# Side-chain changes in a minibinder against a viral tail assembly chaperone

The target is a viral tail assembly chaperone.

Target sequence: MAGVIDNVKAHFDSQEVKILDVPEWGDEEGPLKIYVKPLTLAESKRLYKMATNSDLEVMVNAIILKALDKDGKNLFTIADKPDFMHKADVGVISLVAADILGSIPSEDAEKF

Starting binder sequence: SNAVEGAKAYLEKTKRLAAEGGDPSLIVTYLKDIIFSLEFNHGPAVDDLALSPKHAKEDRATIKVTEENIADAKKLLKKMEKKAAQ

Co-folded model of the target and the binder:
Amino acid sequence: MAGVIDNVKAHFDSQEVKILDVPEWGDEEGPLKIYVKPLTLAESKRLYKMATNSDLEVMVNAIILKALDKDGKNLFTIADKPDFMHKADVGVISLVAADILGSIPSEDAEKF
Amino acid sequence: SNAVEGAKAYLEKTKRLAAEGGDPSLIVTYLKDIIFSLEFNHGPAVDDLALSPKHAKEDRATIKVTEENIADAKKLLKKMEKKAAQ
Repeated sequence: MAGVIDNVKAHFDSQEVKILDVPEWGDEEGPLKIYVKPLTLAESKRLYKMATNSDLEVMVNAIILKALDKDGKNLFTIADKPDFMHKADVGVISLVAADILGSIPSEDAEKF
Repeated sequence: SNAVEGAKAYLEKTKRLAAEGGDPSLIVTYLKDIIFSLEFNHGPAVDDLALSPKHAKEDRATIKVTEENIADAKKLLKKMEKKAAQ
């Protein structure tokens, strides 16, 4: 008989790719669409482990490492990090990163 | 993956900057970011290979590329950290 852990895994596997619309990074065809696969605890741990010098760098790293196009390819590479750090709006970065790192839906976040 | 290839390309550019006498403190920053990006892809591949043979070929390839480039980046990082401390 399968254990309860199989239910936990089945739920994770059933989650759809999240789609974020980011108008500020869009063009004449519309907002940029960012595709994000569910974040694992192991990924979260890795992202936060490297934030020793700046918790805000976690936000940029999360975008670079987790933001995908519709074909599942990373939209950004680590070479883009200086431009994110120096030439991107922190408010937009914060909103996108919050959805990626989330990772608590807005309604649940209000309860905490 | 294109994240691994992007980090590898950035390491090659960073090595060239170091060879041309670029700012050691800036190069240290770039190398730490490169290592982090490579480790972010290395860890999941190691974990997946340990748990399942389903993607073993892809996992071994990712592990090999990331470990080689992490080693190169760490070697240069040690050198640049010494220069930045002067």

All structures and effects on binding are computed estimates, untested by experiment.

## 1. Ala7Met + Phe40Ile + Pro44Gln

With Ala7Met + Phe40Ile + Pro44Gln, the binder likely ranks far below the starting design. Originally, Phe40 on the binder's second helix lies against target Glu43, Arg46, Leu47, Leu65 and Lys66. Binder Pro44 rests on target Arg46, and Ala7, on the first helix, grazes target Ile78.

The variant cannot be placed reliably on the target. Isoleucine may be unable to cover the surface that the ring spans, although the other changes could contribute.

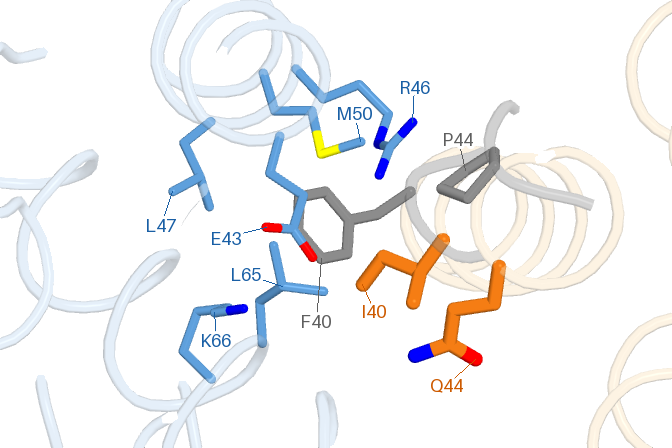
Phe40Ile + Pro44Gln, with old side chains in gray, new ones in orange, and target residues, including Glu43, Arg46, Leu47 and Leu65, in blue. In every panel, a dashed line is a polar contact in that particular model; a bond that most other predictions lack is treated as absent in the text.

## 2. Asp33Glu + Phe36Asp

For the Asp33Glu + Phe36Asp variant, the predicted strength of binding shrinks sharply. In the starting design, Phe36 contacts target Leu47, Met50, Asn61 and Leu65, while binder Asp33 touches target Ile78 and forms a salt bridge with target Lys81.

No dependable complex emerges after the changes. A carboxylate is costly to strip of water and probably suits this largely nonpolar patch poorly, but its effect is not isolated.

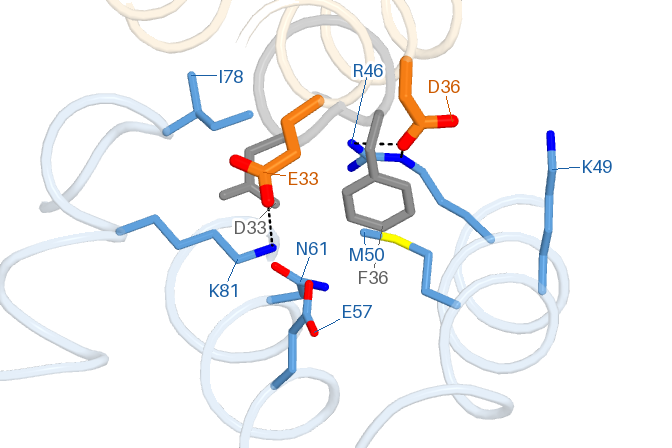
Asp33Glu + Phe36Asp near target Met50, Glu57, Asn61, Ile78 and Lys81.

## 3. Ala3Ser + Lys13Glu

It seems from the prediction that Ala3Ser + Lys13Glu is favorable to binding, and this variant becomes the current lead. Both changes lie on the first helix. Ala3 brushes target Asn74, and serine adds only a glancing contact with target Leu65. Binder position 13 has no lasting target contact in either form. These contacts do little to explain the gain.

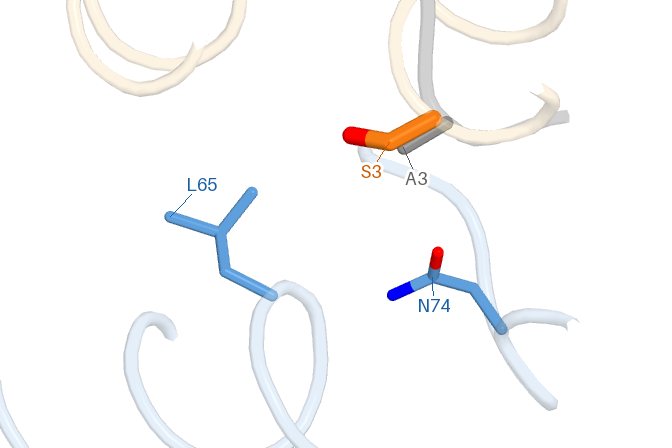
Ala3Ser beside target Leu65 and Asn74.

## 4. Ala7Asn + Ile34Tyr

In the Ala7Asn + Ile34Tyr variant, the binder's modeled hold on the target is much weaker than the current lead's. Ala7 and Ile34 approach target Ile78 from the first and second helices, each just touching it. The variant has no well-defined bound arrangement. A polar amide and a bulky ring may fit badly here, or may disturb the packing of the binder's own helices.

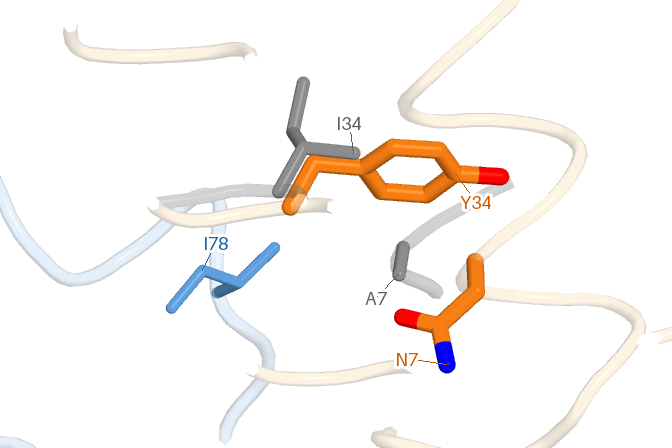
Ala7Asn + Ile34Tyr around target Ile78.

## 5. Ser37Val + Pro44Asn + Val65Glu

With Ser37Val + Pro44Asn + Val65Glu, the binder likely ranks far above the current lead. Ser37 meets only target Ile78, whereas valine also reaches target Leu65, setting a nonpolar group between two nonpolar partners. Where binder Pro44 simply rests on target Arg46, asparagine hydrogen-bonds to target Glu43 and Arg46 and lies against the glutamate. An amide can both donate and accept hydrogen bonds, which suits this oppositely charged pair.

Binder position 65, on the third helix, makes no persistent target contact. The changes at 37 and 44 are therefore the likelier contributors, though neither is tested alone. All three are carried forward in the new lead.

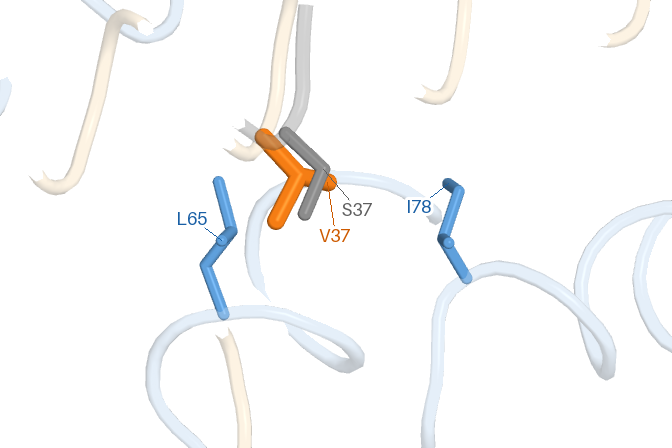
Ser37Val with target Leu65 and Ile78.

## 6. Leu51Ala + Asp59Asn + Asp72Glu

For the Leu51Ala + Asp59Asn + Asp72Glu variant, the computed strength of binding persists at about the same level. None of these positions, on the second and third helices, engages the target steadily before or after, which is consistent with their tolerance of change. The current lead stays.

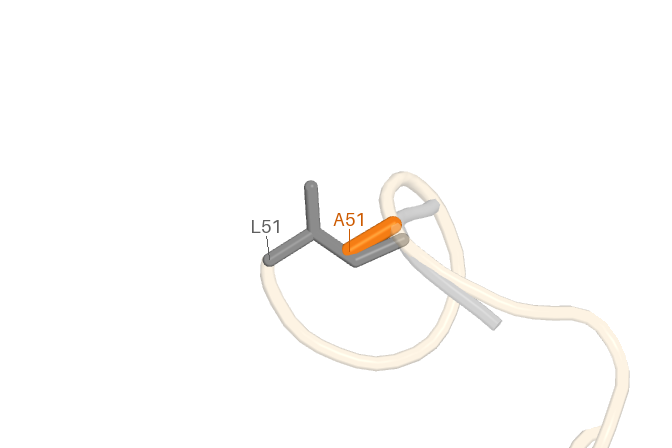
Leu51Ala, with no target residue near enough to be shown.

## 7. Tyr30Phe + Glu39Arg

Placed in the current lead, Tyr30Phe + Glu39Arg seems inconsequential for predicted binding and is not kept. Binder residue 30 skims target Pro82 with or without its hydroxyl. Binder Glu39 has no regular partner, and arginine only just reaches target Met50. Both second-helix positions appear peripheral.

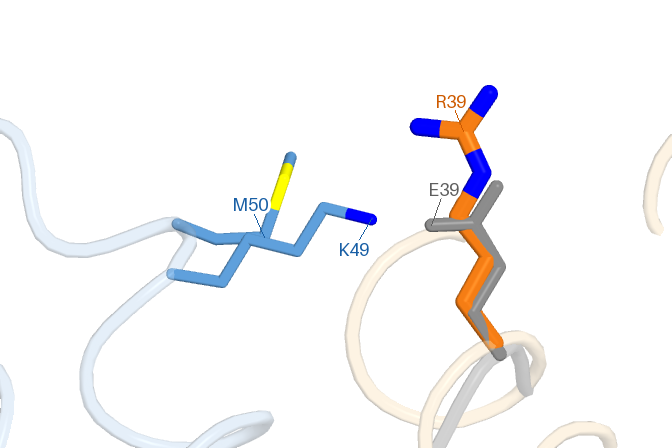
Glu39Arg near target Lys49 and Met50.

## 8. Val37Ile + Gly43Met

In the Val37Ile + Gly43Met variant, the binder's hold on the target is predicted to be weaker. Isoleucine keeps valine's contacts with target Leu65 and Ile78. In the current lead, the backbone of Gly43 hydrogen-bonds to target Arg46; methionine leans against that arginine instead. The lost bond, crowding by the extra carbon at binder position 37, or both could account for the decline.

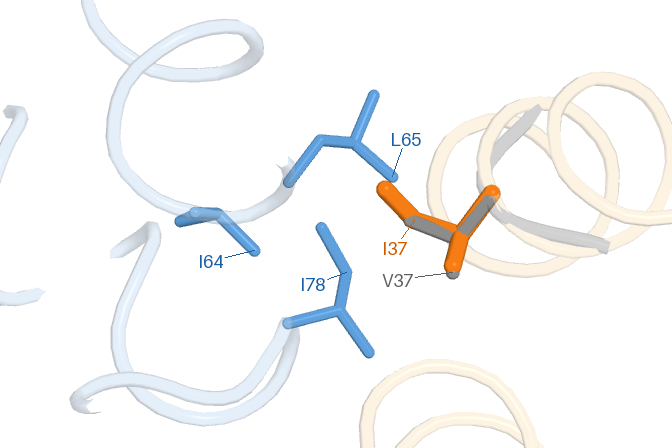
Val37Ile beside target Ile64, Leu65 and Ile78.

## 9. Leu26Lys + Leu38Phe + Asn69Gly

With Leu26Lys + Leu38Phe + Asn69Gly, the binder likely ranks alongside the current lead, which is retained. The changes alter charge, bulk and backbone flexibility on the second and third helices, but neither the old nor the new residues maintain contact with the target.

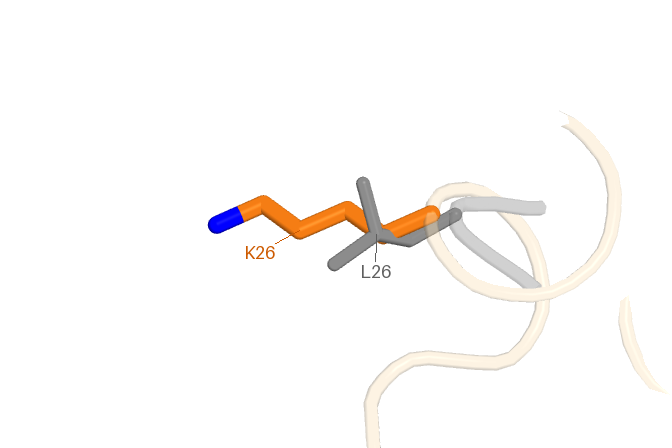
Leu26Lys, with no target residue within drawing distance.

## 10. Asp33Glu + Phe40Trp

For the Asp33Glu + Phe40Trp variant, the expected strength of binding shrinks. Glu33 preserves the salt bridge to target Lys81 and the contact with target Ile78, and remains near the like-charged target Glu57. Binder Trp40 keeps the current lead's contacts with target Glu43, Arg46, Leu47 and Leu65, and adds Lys66.

No partner is lost, so the contacts leave the decline unexplained. One or both larger side chains may simply fit less comfortably.

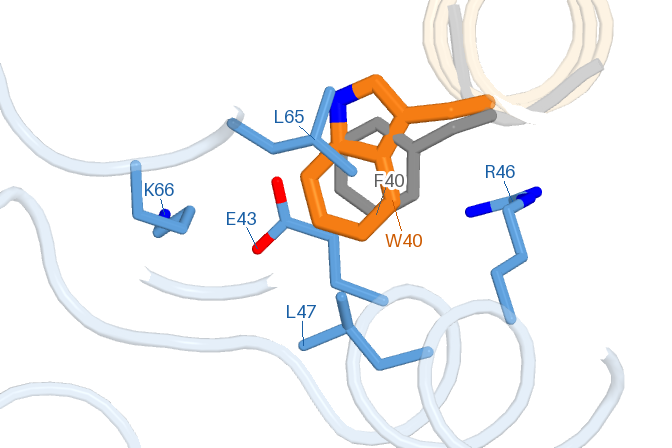
Phe40Trp among target Glu43, Arg46, Leu47, Leu65 and Lys66.

## 11. Asn2Ser + Phe40Leu + Asp47Glu

In the model, Asn2Ser + Phe40Leu + Asp47Glu seems strongly unfavorable to binding. Ser2 retains asparagine's hydrogen bond to the backbone of target Asn74 and gains a further bond to that residue, but no longer nestles against target Lys73 and Asn74. Binder Glu47 preserves aspartate's salt bridge with target Arg46.

Target Glu43 loses both its contact with binder residue 40 and its hydrogen bond from binder Asn44. Looser packing at both sites is a plausible cause, and it suggests that conservative changes can cost an unchanged neighbor its bond.

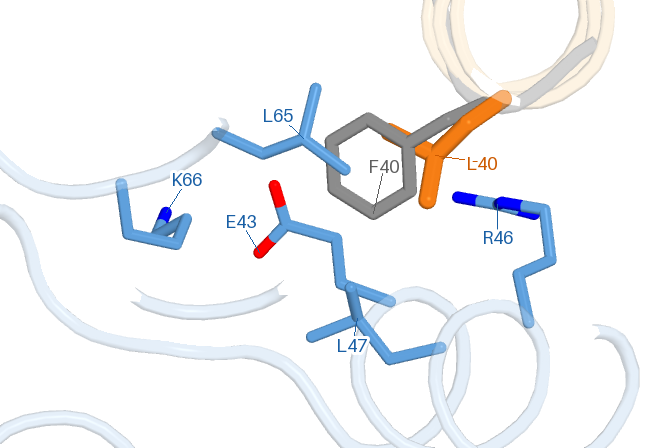
Phe40Leu facing target Glu43, Arg46, Leu47, Leu65 and Lys66.

## 12. Asp33Ile + Phe36Gln + Asn41Arg

In the Asp33Ile + Phe36Gln + Asn41Arg variant, the binder's computed hold is far weaker. The changes remove the charge that pairs with target Lys81, replace the ring covering target Leu47, Met50 and Leu65 with a polar amide, and put a long cation where binder Asn41 lightly touches target Leu65. Any of these could hurt, and the modeled complex is too uncertain to separate them.

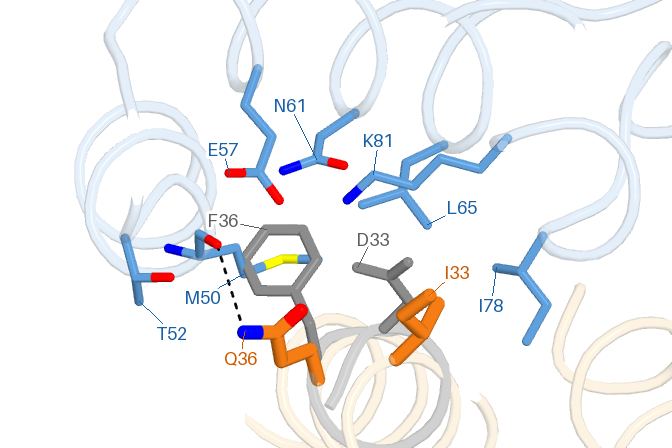
Asp33Ile + Phe36Gln near target Met50, Glu57, Asn61, Leu65, Ile78 and Lys81.

## 13. Tyr10Thr + Ile34Lys + Phe40Met

With Tyr10Thr + Ile34Lys + Phe40Met, the binder likely ranks far below the current lead. In the lead, Tyr10 on the first helix lies across target Ile78 and Ala79. The variant gives up that ring and the one at binder position 40, and introduces a charge near target Ile78. It finds no convincing position on the target, perhaps because nonpolar packing suffers in several places at once.

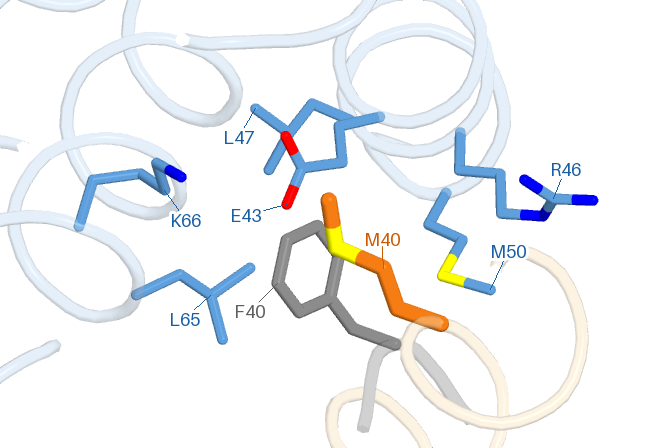
Phe40Met with target Glu43, Arg46, Leu47, Met50, Leu65 and Lys66.

## 14. Asn2His + Asp33Lys

For the Asn2His + Asp33Lys variant, predicted binding strength falls steeply. Lysine at binder position 33 could relieve repulsion from target Glu57, but it sets a positive charge where target Lys81 had an acidic partner. Histidine may also upset the fit of binder Asn2 against the target loop at Lys73 and Asn74. Without a trustworthy bound structure, both explanations remain inferences.

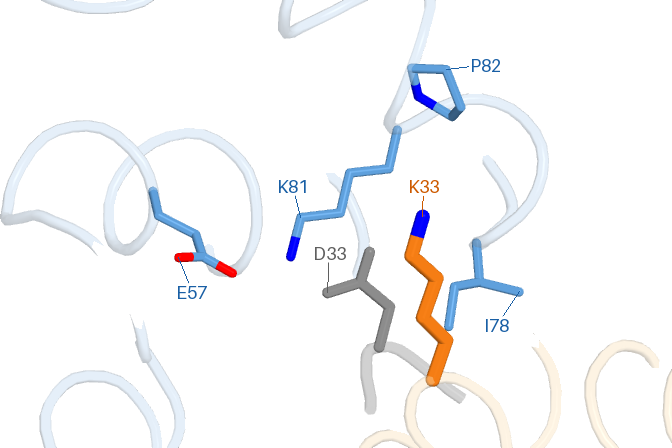
Asp33Lys near target Glu57, Ile78, Lys81 and Pro82.

## 15. Tyr10Ile + Phe40Trp

It seems that Tyr10Ile + Phe40Trp, placed in the current lead, is highly unfavorable to predicted binding. Ile10 still meets target Ile78 and Ala79, and binder Trp40 again adds target Lys66 to phenylalanine's partners, so the contacts offer no clear cause. The drop exceeds that of Asp33Glu + Phe40Trp, suggesting that replacing Tyr10 with isoleucine costs more than lengthening Asp33.

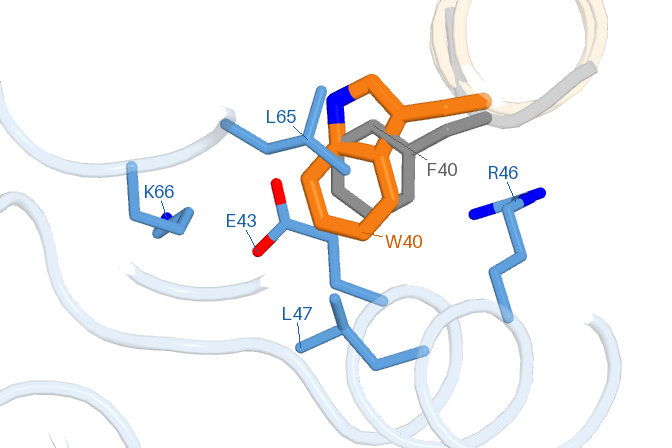
Phe40Trp alongside target Glu43, Arg46, Leu47, Leu65 and Lys66.

## 16. Ala7Asn + Ile34Leu

In the Ala7Asn + Ile34Leu variant, the binder's hold is expected to be much weaker. Both positions still graze target Ile78, but binder Asn2 loses its contact with target Lys73 and its hydrogen bond to the backbone of target Asn74. Residues that scarcely meet the target may thus matter by positioning the first helix.

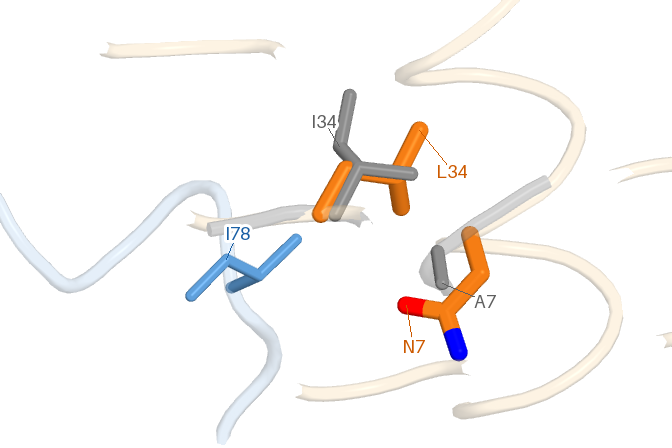
Ala7Asn + Ile34Leu next to target Ile78.

## 17. Asp33Asn + Ile34Leu + Phe40Leu

With Asp33Asn + Ile34Leu + Phe40Leu, the binder likely ranks far beneath the current lead. Asparagine resembles aspartate in shape but cannot form the salt bridge to target Lys81. The leucines alter the branching beside target Ile78 and remove the ring from target Arg46, Leu47 and Leu65. The variant's placement is unreliable, and several modest mismatches may be adding up.

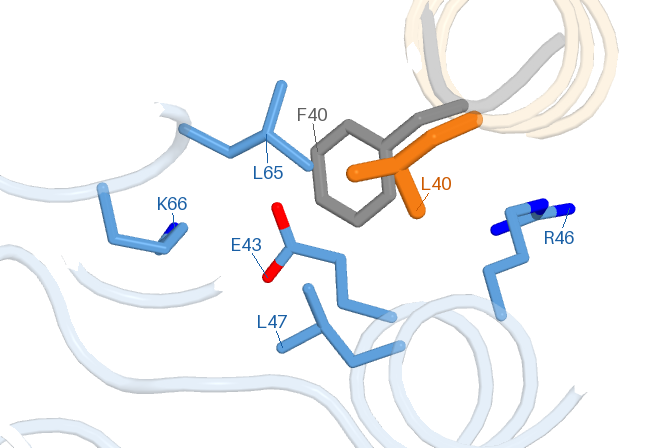
Phe40Leu, with the variant superimposed on the earlier design's pose, near target Glu43, Arg46, Leu47, Leu65 and Lys66.

## 18. Asn2Arg + Gly6Phe + Ile34Leu

For the Asn2Arg + Gly6Phe + Ile34Leu variant, the modeled strength of binding shrinks greatly. Arg2 still touches target Lys73, but brings a like charge close to it and lacks the bond to target Asn74. Binder Gly6 lightly meets target Thr77 and Ile78, whereas phenylalanine presses on Thr77 alone. Binder residue 34 also loses its slight contact with target Ile78. Repulsion and added bulk may together pry this region away.

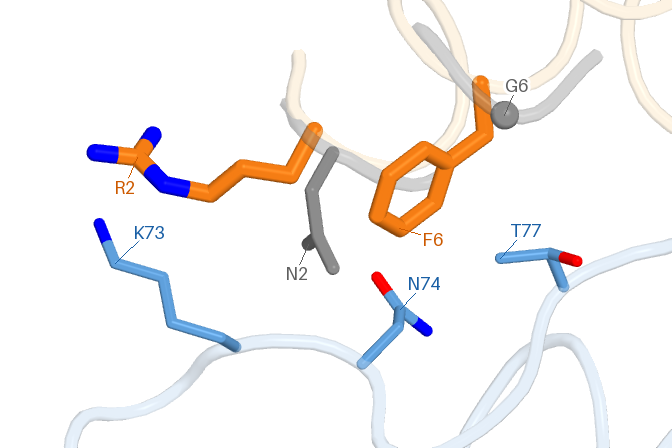
Asn2Arg + Gly6Phe beside target Lys73, Asn74 and Thr77.

## 19. Ala7Met + Tyr10Phe

By prediction, Ala7Met + Tyr10Phe seems very unfavorable to binding. Met7 bears more fully on target Ile78 than alanine does, while binder Phe10 keeps that partner but loses target Ala79. Binder Asn2 leaves target Lys73 and Asn74, instead touching target Leu65 and hydrogen-bonding to the target backbone at Ile64 and Phe76. This suggests a displaced first helix whose new contacts do not repay the old, though neither change can be singled out.

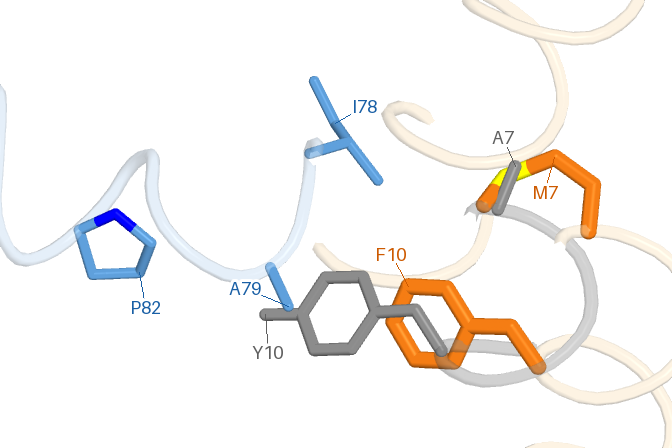
Ala7Met + Tyr10Phe with target Ile78, Ala79 and Pro82.

## What the target favors in a binder

The best design is variant 5, which carries Ala3Ser + Lys13Glu + Ser37Val + Pro44Asn + Val65Glu. It is predicted to bind far better than the starting design, and its interface is modeled with confidence.

Final binder sequence: SNSVEGAKAYLEETKRLAAEGGDPSLIVTYLKDIIFVLEFNHGNAVDDLALSPKHAKEDRATIKETEENIADAKKLLKKMEKKAAQ

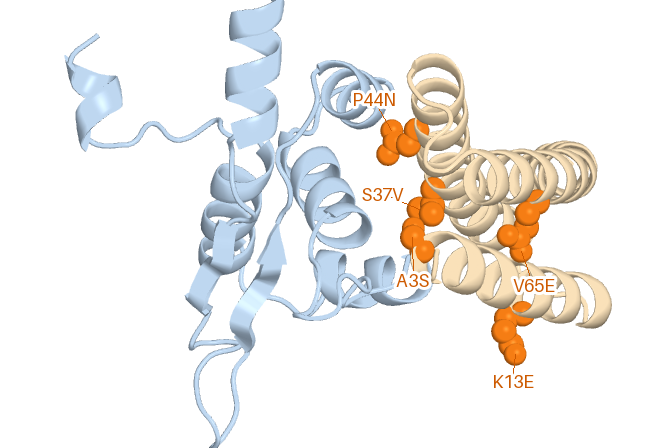
The whole final complex, with the target in pale blue, the binder in pale orange, and side chains that differ from the start as orange spheres.

The predictions favor a nonpolar center on the binder's second helix: phenylalanines at 36 and 40 over target Leu47 and Leu65, and a compact valine at 37 against target Leu65 and Ile78. Polar groups flank this center. At one end, binder Asp33 pairs with target Lys81. At the other, the binder's Gly43 backbone, Asn44 amide and Asp47 carboxylate converge on target Arg46, with the amide also bonding to target Glu43.

On the first helix, they favor Asn2 against the target loop at Lys73 and Asn74, and Tyr10 over target Ile78 and Ala79. They also favor keeping binder residues 6 and 7 small, with Ile34 retained on the neighboring helix.

Because every variant combines changes, these single-position preferences are inferred. The predictions argue against polar replacements in the nonpolar center, larger or smaller substitutes for binder Phe40, loss of the acid at binder position 33, and added bulk where the first helix approaches the target. Positions without steady target contact generally leave more room for change.